# Fitting a minibinder to a Flavobacteriaceae histidine kinase

The binder covers a helical surface of a histidine kinase from Flavobacteriaceae, where aromatic and aliphatic side chains lie among charged ones. All structures here are predicted, and each outcome comes from comparing modelled interfaces rather than from measurement.

Target sequence: METPNLNYINDLSGDNQEFKNKLIGILKRELPLEVELYENELKNGDYIQAALAVHKLKHKVSILGLEKSYYIASDYEDNLKEKSLVLKEDFENLLKAMQEFVIQL

Starting binder, 91 residues: MSIFEVAKFAVKHLDKISLDDLLKGFNKLADKQIKYLKEGDEEGADEMLDEYDMAYFLILAYIARNPKINEDEVFKVLDKVEKRVKKAYSQ

In silico complex, binder last:
């Protein structure tokens, strides 16, 4: 079972702890705002805008080391462009795990 | 595979480029994406999204590496650009 992690961020930052801490701070700032945007667009039935929000969120999936789960997000994005909610629950469970992980950092 | 593996290499070279140049490049990518959308070329606009998102990430990495930069001012610029792109997708 794939879980959020700092492998990508550690590779990117190396020994530069100030840079790493700043990236984490940016994630703490952005992730909740991007999730809220996704939720609002989906609630409003704007599937194209929801797909754009998922597109941005799937890069946070990659940054949090979720290499396999990236493709769940990518497939859900494509489903939304076709007005399909297939993978919605899987994607939203992924977002919950990401937010819980980022909060603990 | 995410384009963010390529981004690791680009981040090593951020000290050789200015924030202003990164922001200009991001805005140019947004303009190109909006042009595709105005022409009705949604596939062309979608193909630009990875490059656009990598440019966004590089700006975030730049401000993370340069703590004297006012993040809030950078985020205001990024939000304005993103709102233009988002609006174009709605038209």
């Amino acid at each position: 079972m794939e879980t959020p992690n700092l492998n990508y961020i550690n590779d990117l930052s190396g020994d530069n702890q100030e840079f790493k801490n700043k990236l984490i701070g940016i994630l703490k700032r952005e992730l909740p705002l991007e999730v809220e945007l996704y939720e609002n667009e989906l609630k409003n039935g704007d599937y194209i805008q929801a797909a754009l929000a998922v597109h941005k969120l799937k890069h946070k999936v990659s940054i949090l080391g979720l290499e396999k789960s990236y493709y769940i997000a990518s497939d859900y994005e494509d489903n939304l462009k076709e007005k399909s909610l297939v993978l919605k629950e899987d994607f939203e469970n992924l977002l919950k795990a990401m937010q819980e992980f980022v909060i603990q950092l | 595979m995410s384009i963010f593996e390529v981004a690791k290499f680009a981040v090593k070279h951020l000290d050789k480029i200015s924030l202003d140049d990164l922001l200009k490049g991001f805005n140019k990518l947004a303009d190109k994406q909006i042009k595709y959308l105005k022409e009705g070329d949604e596939e062309g606009a979608d193909e630009m999204l990875d490059e656009y998102d990598m440019a966004y990430f590089l700006i975030l990495a730049y401000i993370a590496r340069n703590p004297k930069i006012n993040e809030d001012e950078v985020f205001k610029v990024l939000d304005k650009v993103e709102k233009r792109v988002k609006k174009a997708y709605s038209q």

Each candidate is compared with the parent sequence, the best design so far. Swapped residues always belong to the binder.

## Candidate 1

Ser2 hydrogen-bonds to target Ser62 and touches Tyr70, Leu60 rests on target Ile26, and Phe75 covers target Ile26, Arg29 and Glu30. Are Ser2→Ile, Leu60→Asp and Phe75→Trp together predicted to be beneficial, detrimental or neutral?

Result: Strongly detrimental. No reliable complex emerges. A charge against isoleucine is a plausible cause, but the swaps cannot be separated.

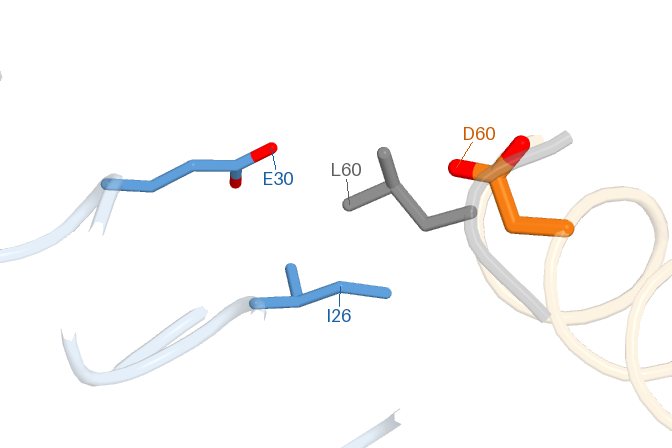
Leu60→Asp near target Ile26 and Glu30, with the old side chain gray, the new one orange and target residues blue. Throughout, dashed lines are the polar contacts of just the one model drawn; the text goes by what most predictions agree on, which may be fewer bonds.

## Candidate 2

Ala64, in helix 3, nestles against target Phe19, Lys22 and Leu23; Asp72 has no steady partner. Would Ala64→Arg with Asp72→Glu be expected to bind less well?

Result: Yes, far less well. The model cannot place the binder confidently. A long, charged arginine may not fit where a methyl group sits.

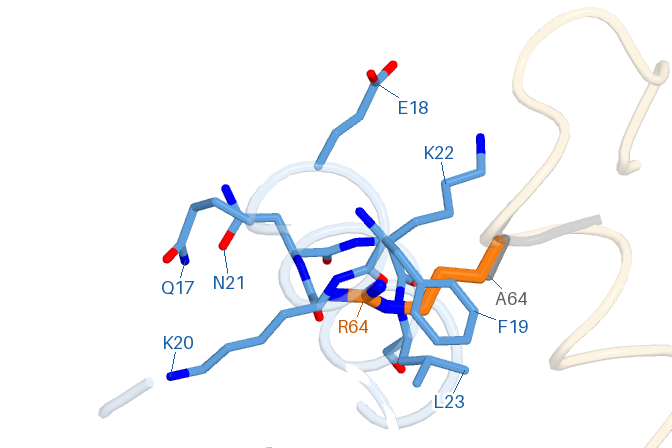
Ala64→Arg laid onto the parent's pose, near target Phe19, Lys22 and Leu23.

## Candidate 3

Lys8 touches target Tyr8 and pairs with Asp11, while Ala64 meets target Phe19, Lys22 and Leu23. How do Lys8→Arg and Ala64→Leu affect predicted binding?

Result: The candidate probably falls far short of the parent, with no dependable pose. Leucine is uncharged, so size may be the problem at position 64.

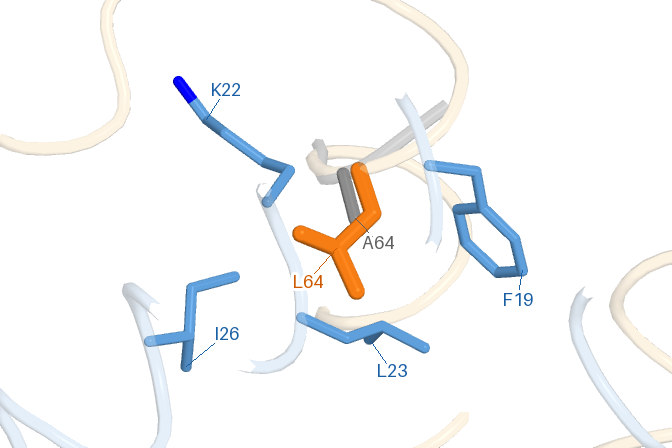
Ala64→Leu laid onto the parent's pose, near target Phe19, Lys22, Leu23 and Ile26.

## Candidate 4

Ser2 meets target Ser62 and Tyr70, and Phe4 contacts target Tyr8, His59 and Ile63. Lys86, in helix 4, pairs with target Glu41 and touches Gln49. True or false: Ser2→Ile, Phe4→Pro and Lys86→Arg would cost predicted binding.

Result: False; it gains, and this becomes the parent sequence. Ile2 has no steady contact, and Pro4 keeps only target Tyr8. Arg86 gives up Glu41 but lies against target Leu37 and Leu52 and adds a hydrogen bond to Gln49. Arginine's reach may help, though no swap is isolated.

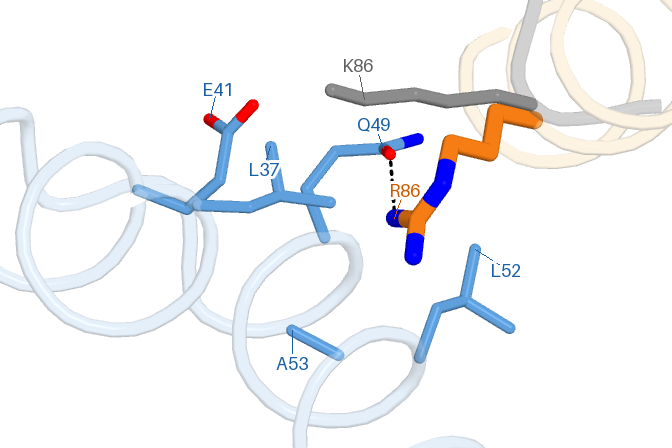
Lys86→Arg among target Leu37, Glu41, Gln49 and Leu52.

## Candidate 5

Tyr56 lies against target Glu30 and Lys56, hydrogen-bonding to both. Pro67 grazes target Glu18 and Lys22, and Phe75 covers target Arg29 and Glu30. With Tyr56→Gln, Pro67→His and Phe75→Asp, is modelled binding tightened or loosened?

Result: Greatly loosened, by the look of it, with no trustworthy pose. Losing two aromatic rings and placing an acid near Glu30 could both contribute.

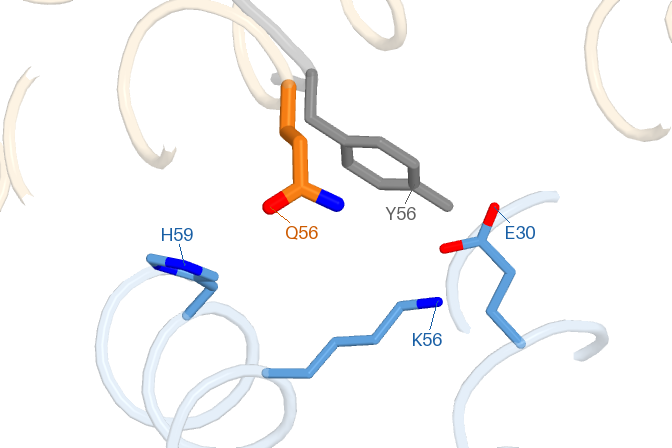
Tyr56→Gln near target Glu30, Lys56 and His59.

## Candidate 6

Ala7 brushes target Tyr8, and Leu49 rests on target His55. Do Ala7→Ser and Leu49→Met reduce predicted affinity?

Result: No, it seems steady, and the parent stays. Ser7 hydrogen-bonds to target Tyr8 and Met49 keeps His55, but binder Lys8 loses Tyr8. These small changes may cancel.

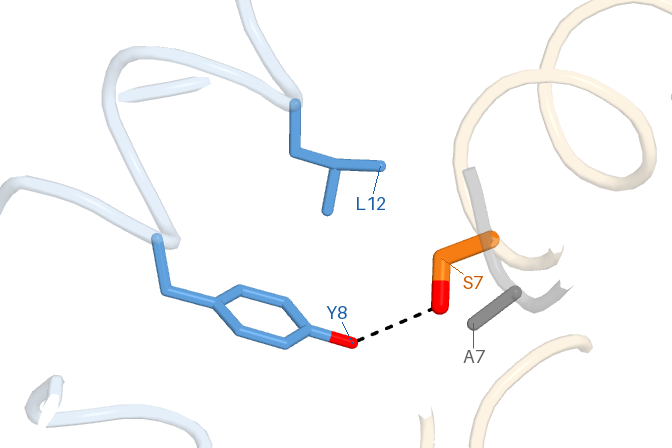
Ala7→Ser beside target Tyr8 and Leu12.

## Candidate 7

In the parent, Asp46 has no steady partner and Arg65 leans on target Phe19. Which prediction fits Asp46→Glu with Arg65→Lys: beneficial, detrimental or neutral?

Result: Beneficial, so both swaps join the parent sequence. Glu46 forms a salt bridge with target Lys81, plausibly through its extra methylene, and Lys65 keeps Phe19. The binder's first two residues gain contacts while Lys8 loses its own, so the credit is uncertain.

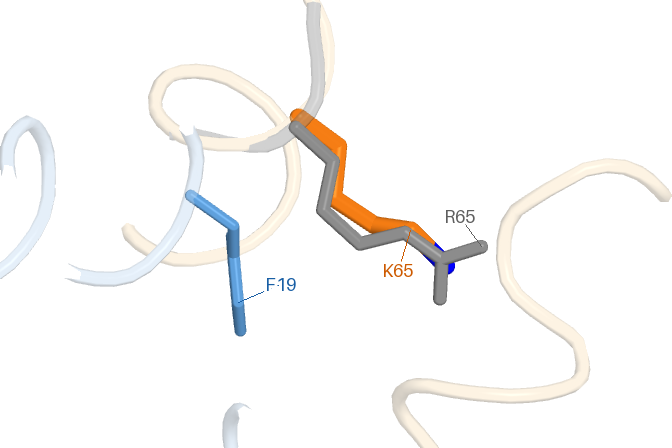
Arg65→Lys beside target Phe19.

## Candidate 8

Glu42 makes no lasting contact, and Leu60 touches target Ile26 and Glu30. Would Glu42→Lys with Leu60→Asp be expected to bind less well?

Result: Yes, less well. Lys42 remains free, while Asp60 keeps Ile26 but brings its negative charge near target Glu30. Binder Asp53 loses target His59, and Tyr56 loses its hydrogen bond to Glu30. Repulsion probably unsettles this patch.

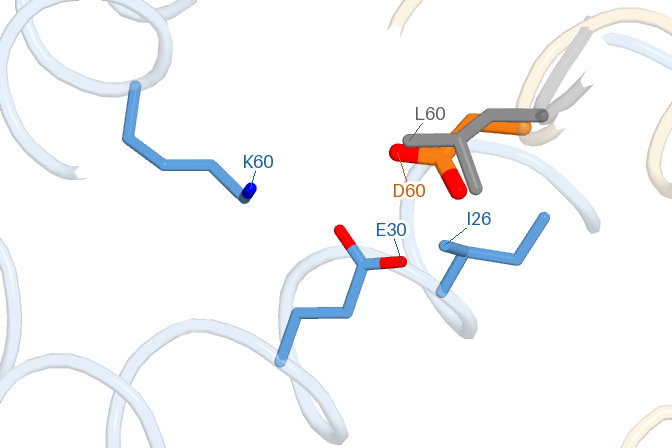
Leu60→Asp near target Ile26, Glu30 and Lys60.

## Candidate 9

Ile3 skims target Tyr8, Phe26 has no steady contact, and Glu82 pairs with target Lys56. How do Ile3→Val, Phe26→Leu and Glu82→Tyr affect predicted binding?

Result: The candidate probably matches the parent, which is kept. Val3 and Leu26 change little. Tyr82 trades the salt bridge for packing against target Leu37 and Lys56, apparently an even exchange.

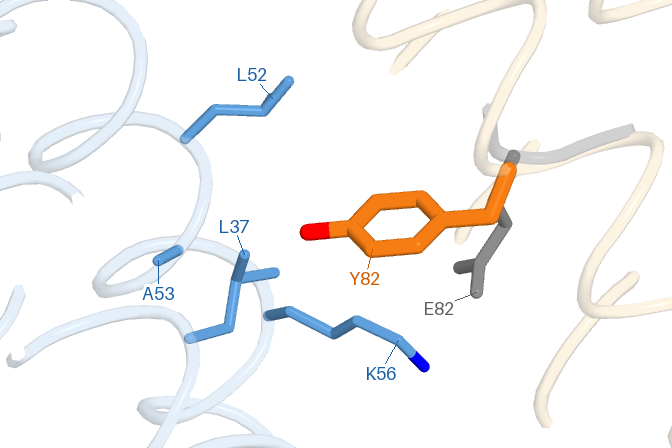
Glu82→Tyr near target Leu37, Leu52 and Lys56.

## Candidate 10

Ile3 skims target Tyr8, Leu60 meets target Ile26 and Glu30, and Glu82 pairs with target Lys56. True or false: Ile3→Val, Leu60→Asp and Glu82→Tyr would cost predicted binding.

Result: True; much is lost. Asp60 pairs with target Lys60 but still sits near Glu30, and the same Asp53 and Tyr56 contacts vanish as in candidate 8. Tyr82 touches target Leu37 and hydrogen-bonds to Glu41. Since candidate 9 tolerates the other two swaps, Asp60 is the likely cause.

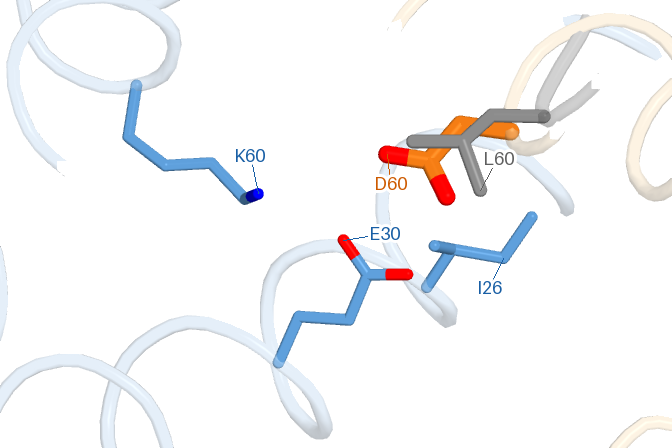
Leu60→Asp beside target Ile26, Glu30 and Lys60.

## Candidate 11

Tyr56 bridges target Glu30 and Lys56, and Ile63 rests on target Ile26. With Tyr56→His and Ile63→Met, is modelled binding tightened or loosened?

Result: Loosened, it appears. Met63 keeps Ile26, but His56 only grazes its two partners. Histidine is probably too short to replace tyrosine's ring and hydroxyl.

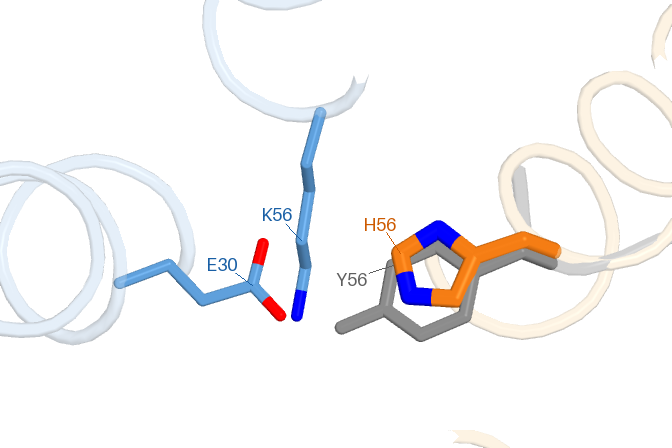
Tyr56→His near target Glu30 and Lys56.

## Candidate 12

Met1 touches target Ser62 and Tyr70, Ala64 meets target Phe19, Lys22 and Leu23, and Arg86 contacts target Leu37, Gln49 and Leu52. Do Met1→Lys, Ala64→Gln and Arg86→Gln reduce predicted affinity?

Result: Yes, it seems to fall sharply, and no credible pose remains. Charged, nonpolar and polar replacements for Ala64 all share this outcome, suggesting crowding, although each comes with other swaps.

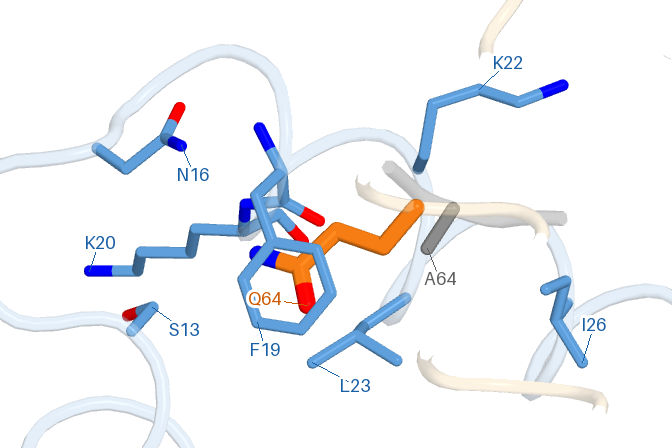
Ala64→Gln laid onto the parent's pose, near target Phe19, Lys22 and Leu23.

## Candidate 13

Pro4 touches target Tyr8, Tyr56 bridges target Glu30 and Lys56, and Asp72 now pairs with target Arg29. Are Pro4→Ser, Tyr56→Trp and Asp72→Glu predicted to be beneficial, detrimental or neutral?

Result: Detrimental. Ser4 keeps Tyr8 and adds a backbone hydrogen bond. Trp56 hydrogen-bonds to Glu30 but no longer to Lys56, as expected of a ring that donates but accepts poorly. Binder positions 71 and 72 both lose Arg29, which may also matter.

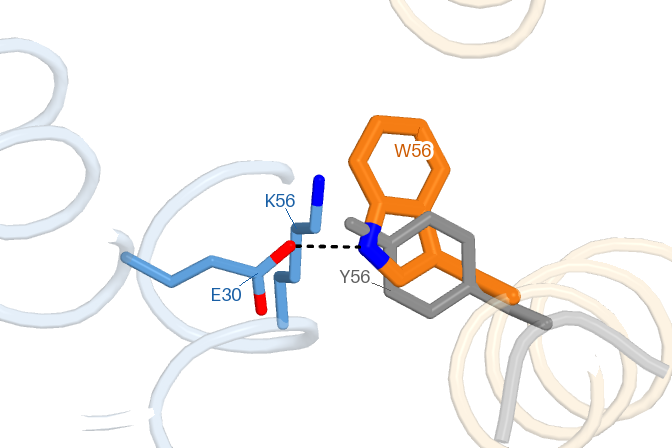
Tyr56→Trp near target Glu30 and Lys56.

## Candidate 14

Lys16 sits in a loop with no steady partner, while Tyr56 bridges target Glu30 and Lys56. Would Lys16→Gln with Tyr56→His be expected to bind less well?

Result: Yes, less well. Gln16 stays unengaged, and His56 merely brushes target Lys56, pointing to the missing tyrosine as the cause.

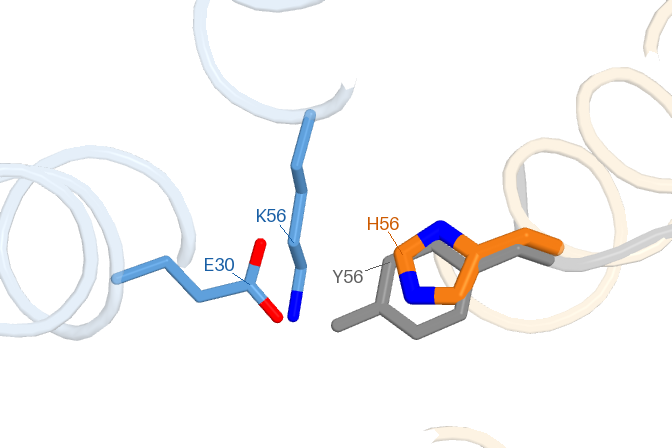
Tyr56→His beside target Glu30 and Lys56.

## Candidate 15

Tyr56 bridges target Glu30 and Lys56, and Ala61 touches target Phe19. How do Tyr56→His and Ala61→Ile affect predicted binding?

Result: The candidate probably underperforms the parent. Ile61 keeps Phe19, while His56 again makes only glancing contact. The loss resembles the other His56 candidates, so isoleucine may be tolerated.

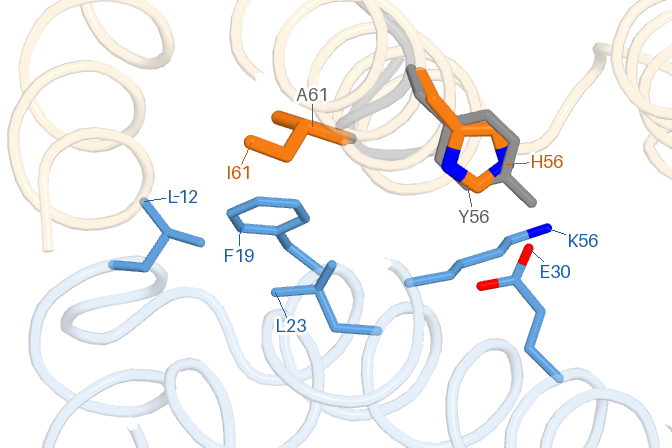
Tyr56→His and Ala61→Ile, with target Phe19, Leu23, Glu30 and Lys56.

## Candidate 16

Ala7 grazes target Tyr8 and Leu12, Glu46 pairs with target Lys81, and Glu71 pairs with target Lys22 and Arg29. True or false: Ala7→Val, Glu46→Leu and Glu71→Leu would cost predicted binding.

Result: True, and the loss is large. The binder shifts, with Val7 skimming target Tyr8, Leu46 against target Leu52 and Lys81, and Leu71 against target Glu18 and Phe19. Nonpolar contacts apparently cannot replace the salt bridges.

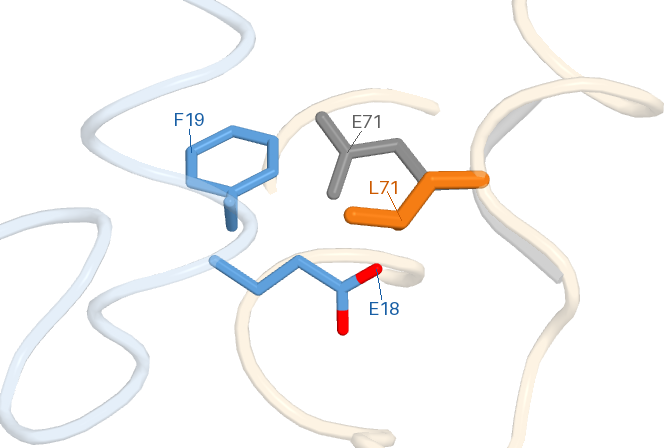
Glu71→Leu near target Glu18 and Phe19, with the old binder laid onto the new pose.

## What the target wants

Candidate 7 is the best overall, carrying Ser2→Ile, Phe4→Pro, Asp46→Glu, Arg65→Lys and Lys86→Arg. Its interface is confidently modelled and predicted to be far better than the starting one.

Final binder: MIIPEVAKFAVKHLDKISLDDLLKGFNKLADKQIKYLKEGDEEGAEEMLDEYDMAYFLILAYIAKNPKINEDEVFKVLDKVEKRVRKAYSQ

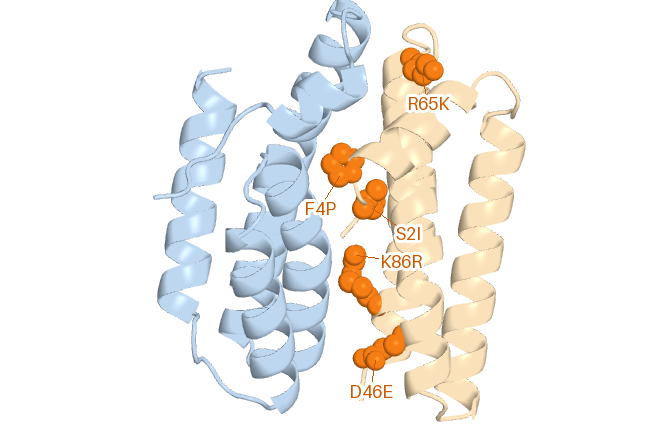
The final complex, target pale blue and binder pale orange, with side chains that differ from the start as orange spheres.

Although no swap is tested alone, the predictions favor a closely fitted helix 3: small Ala64 against target Phe19, Lys22 and Leu23, nonpolar Leu60 on target Ile26, and Tyr56 hydrogen-bonding to target Glu30 and Lys56. Binder Asp53 and Phe57, both untested, add contacts with target His55 and His59, and Leu12 and Ile63, respectively.

Around that core, they favor acids at binder positions 46, 71 and 72 facing target Lys81, Lys22 and Arg29, Phe75 over target Arg29 and Glu30, and Arg86 along target Leu37, Gln49 and Leu52. Binder positions 3, 7, 49 and 82 appear more forgiving. The predictions argue against enlarging Ala64, placing an acid at 60, replacing Tyr56, or trading the flanking glutamates for leucines.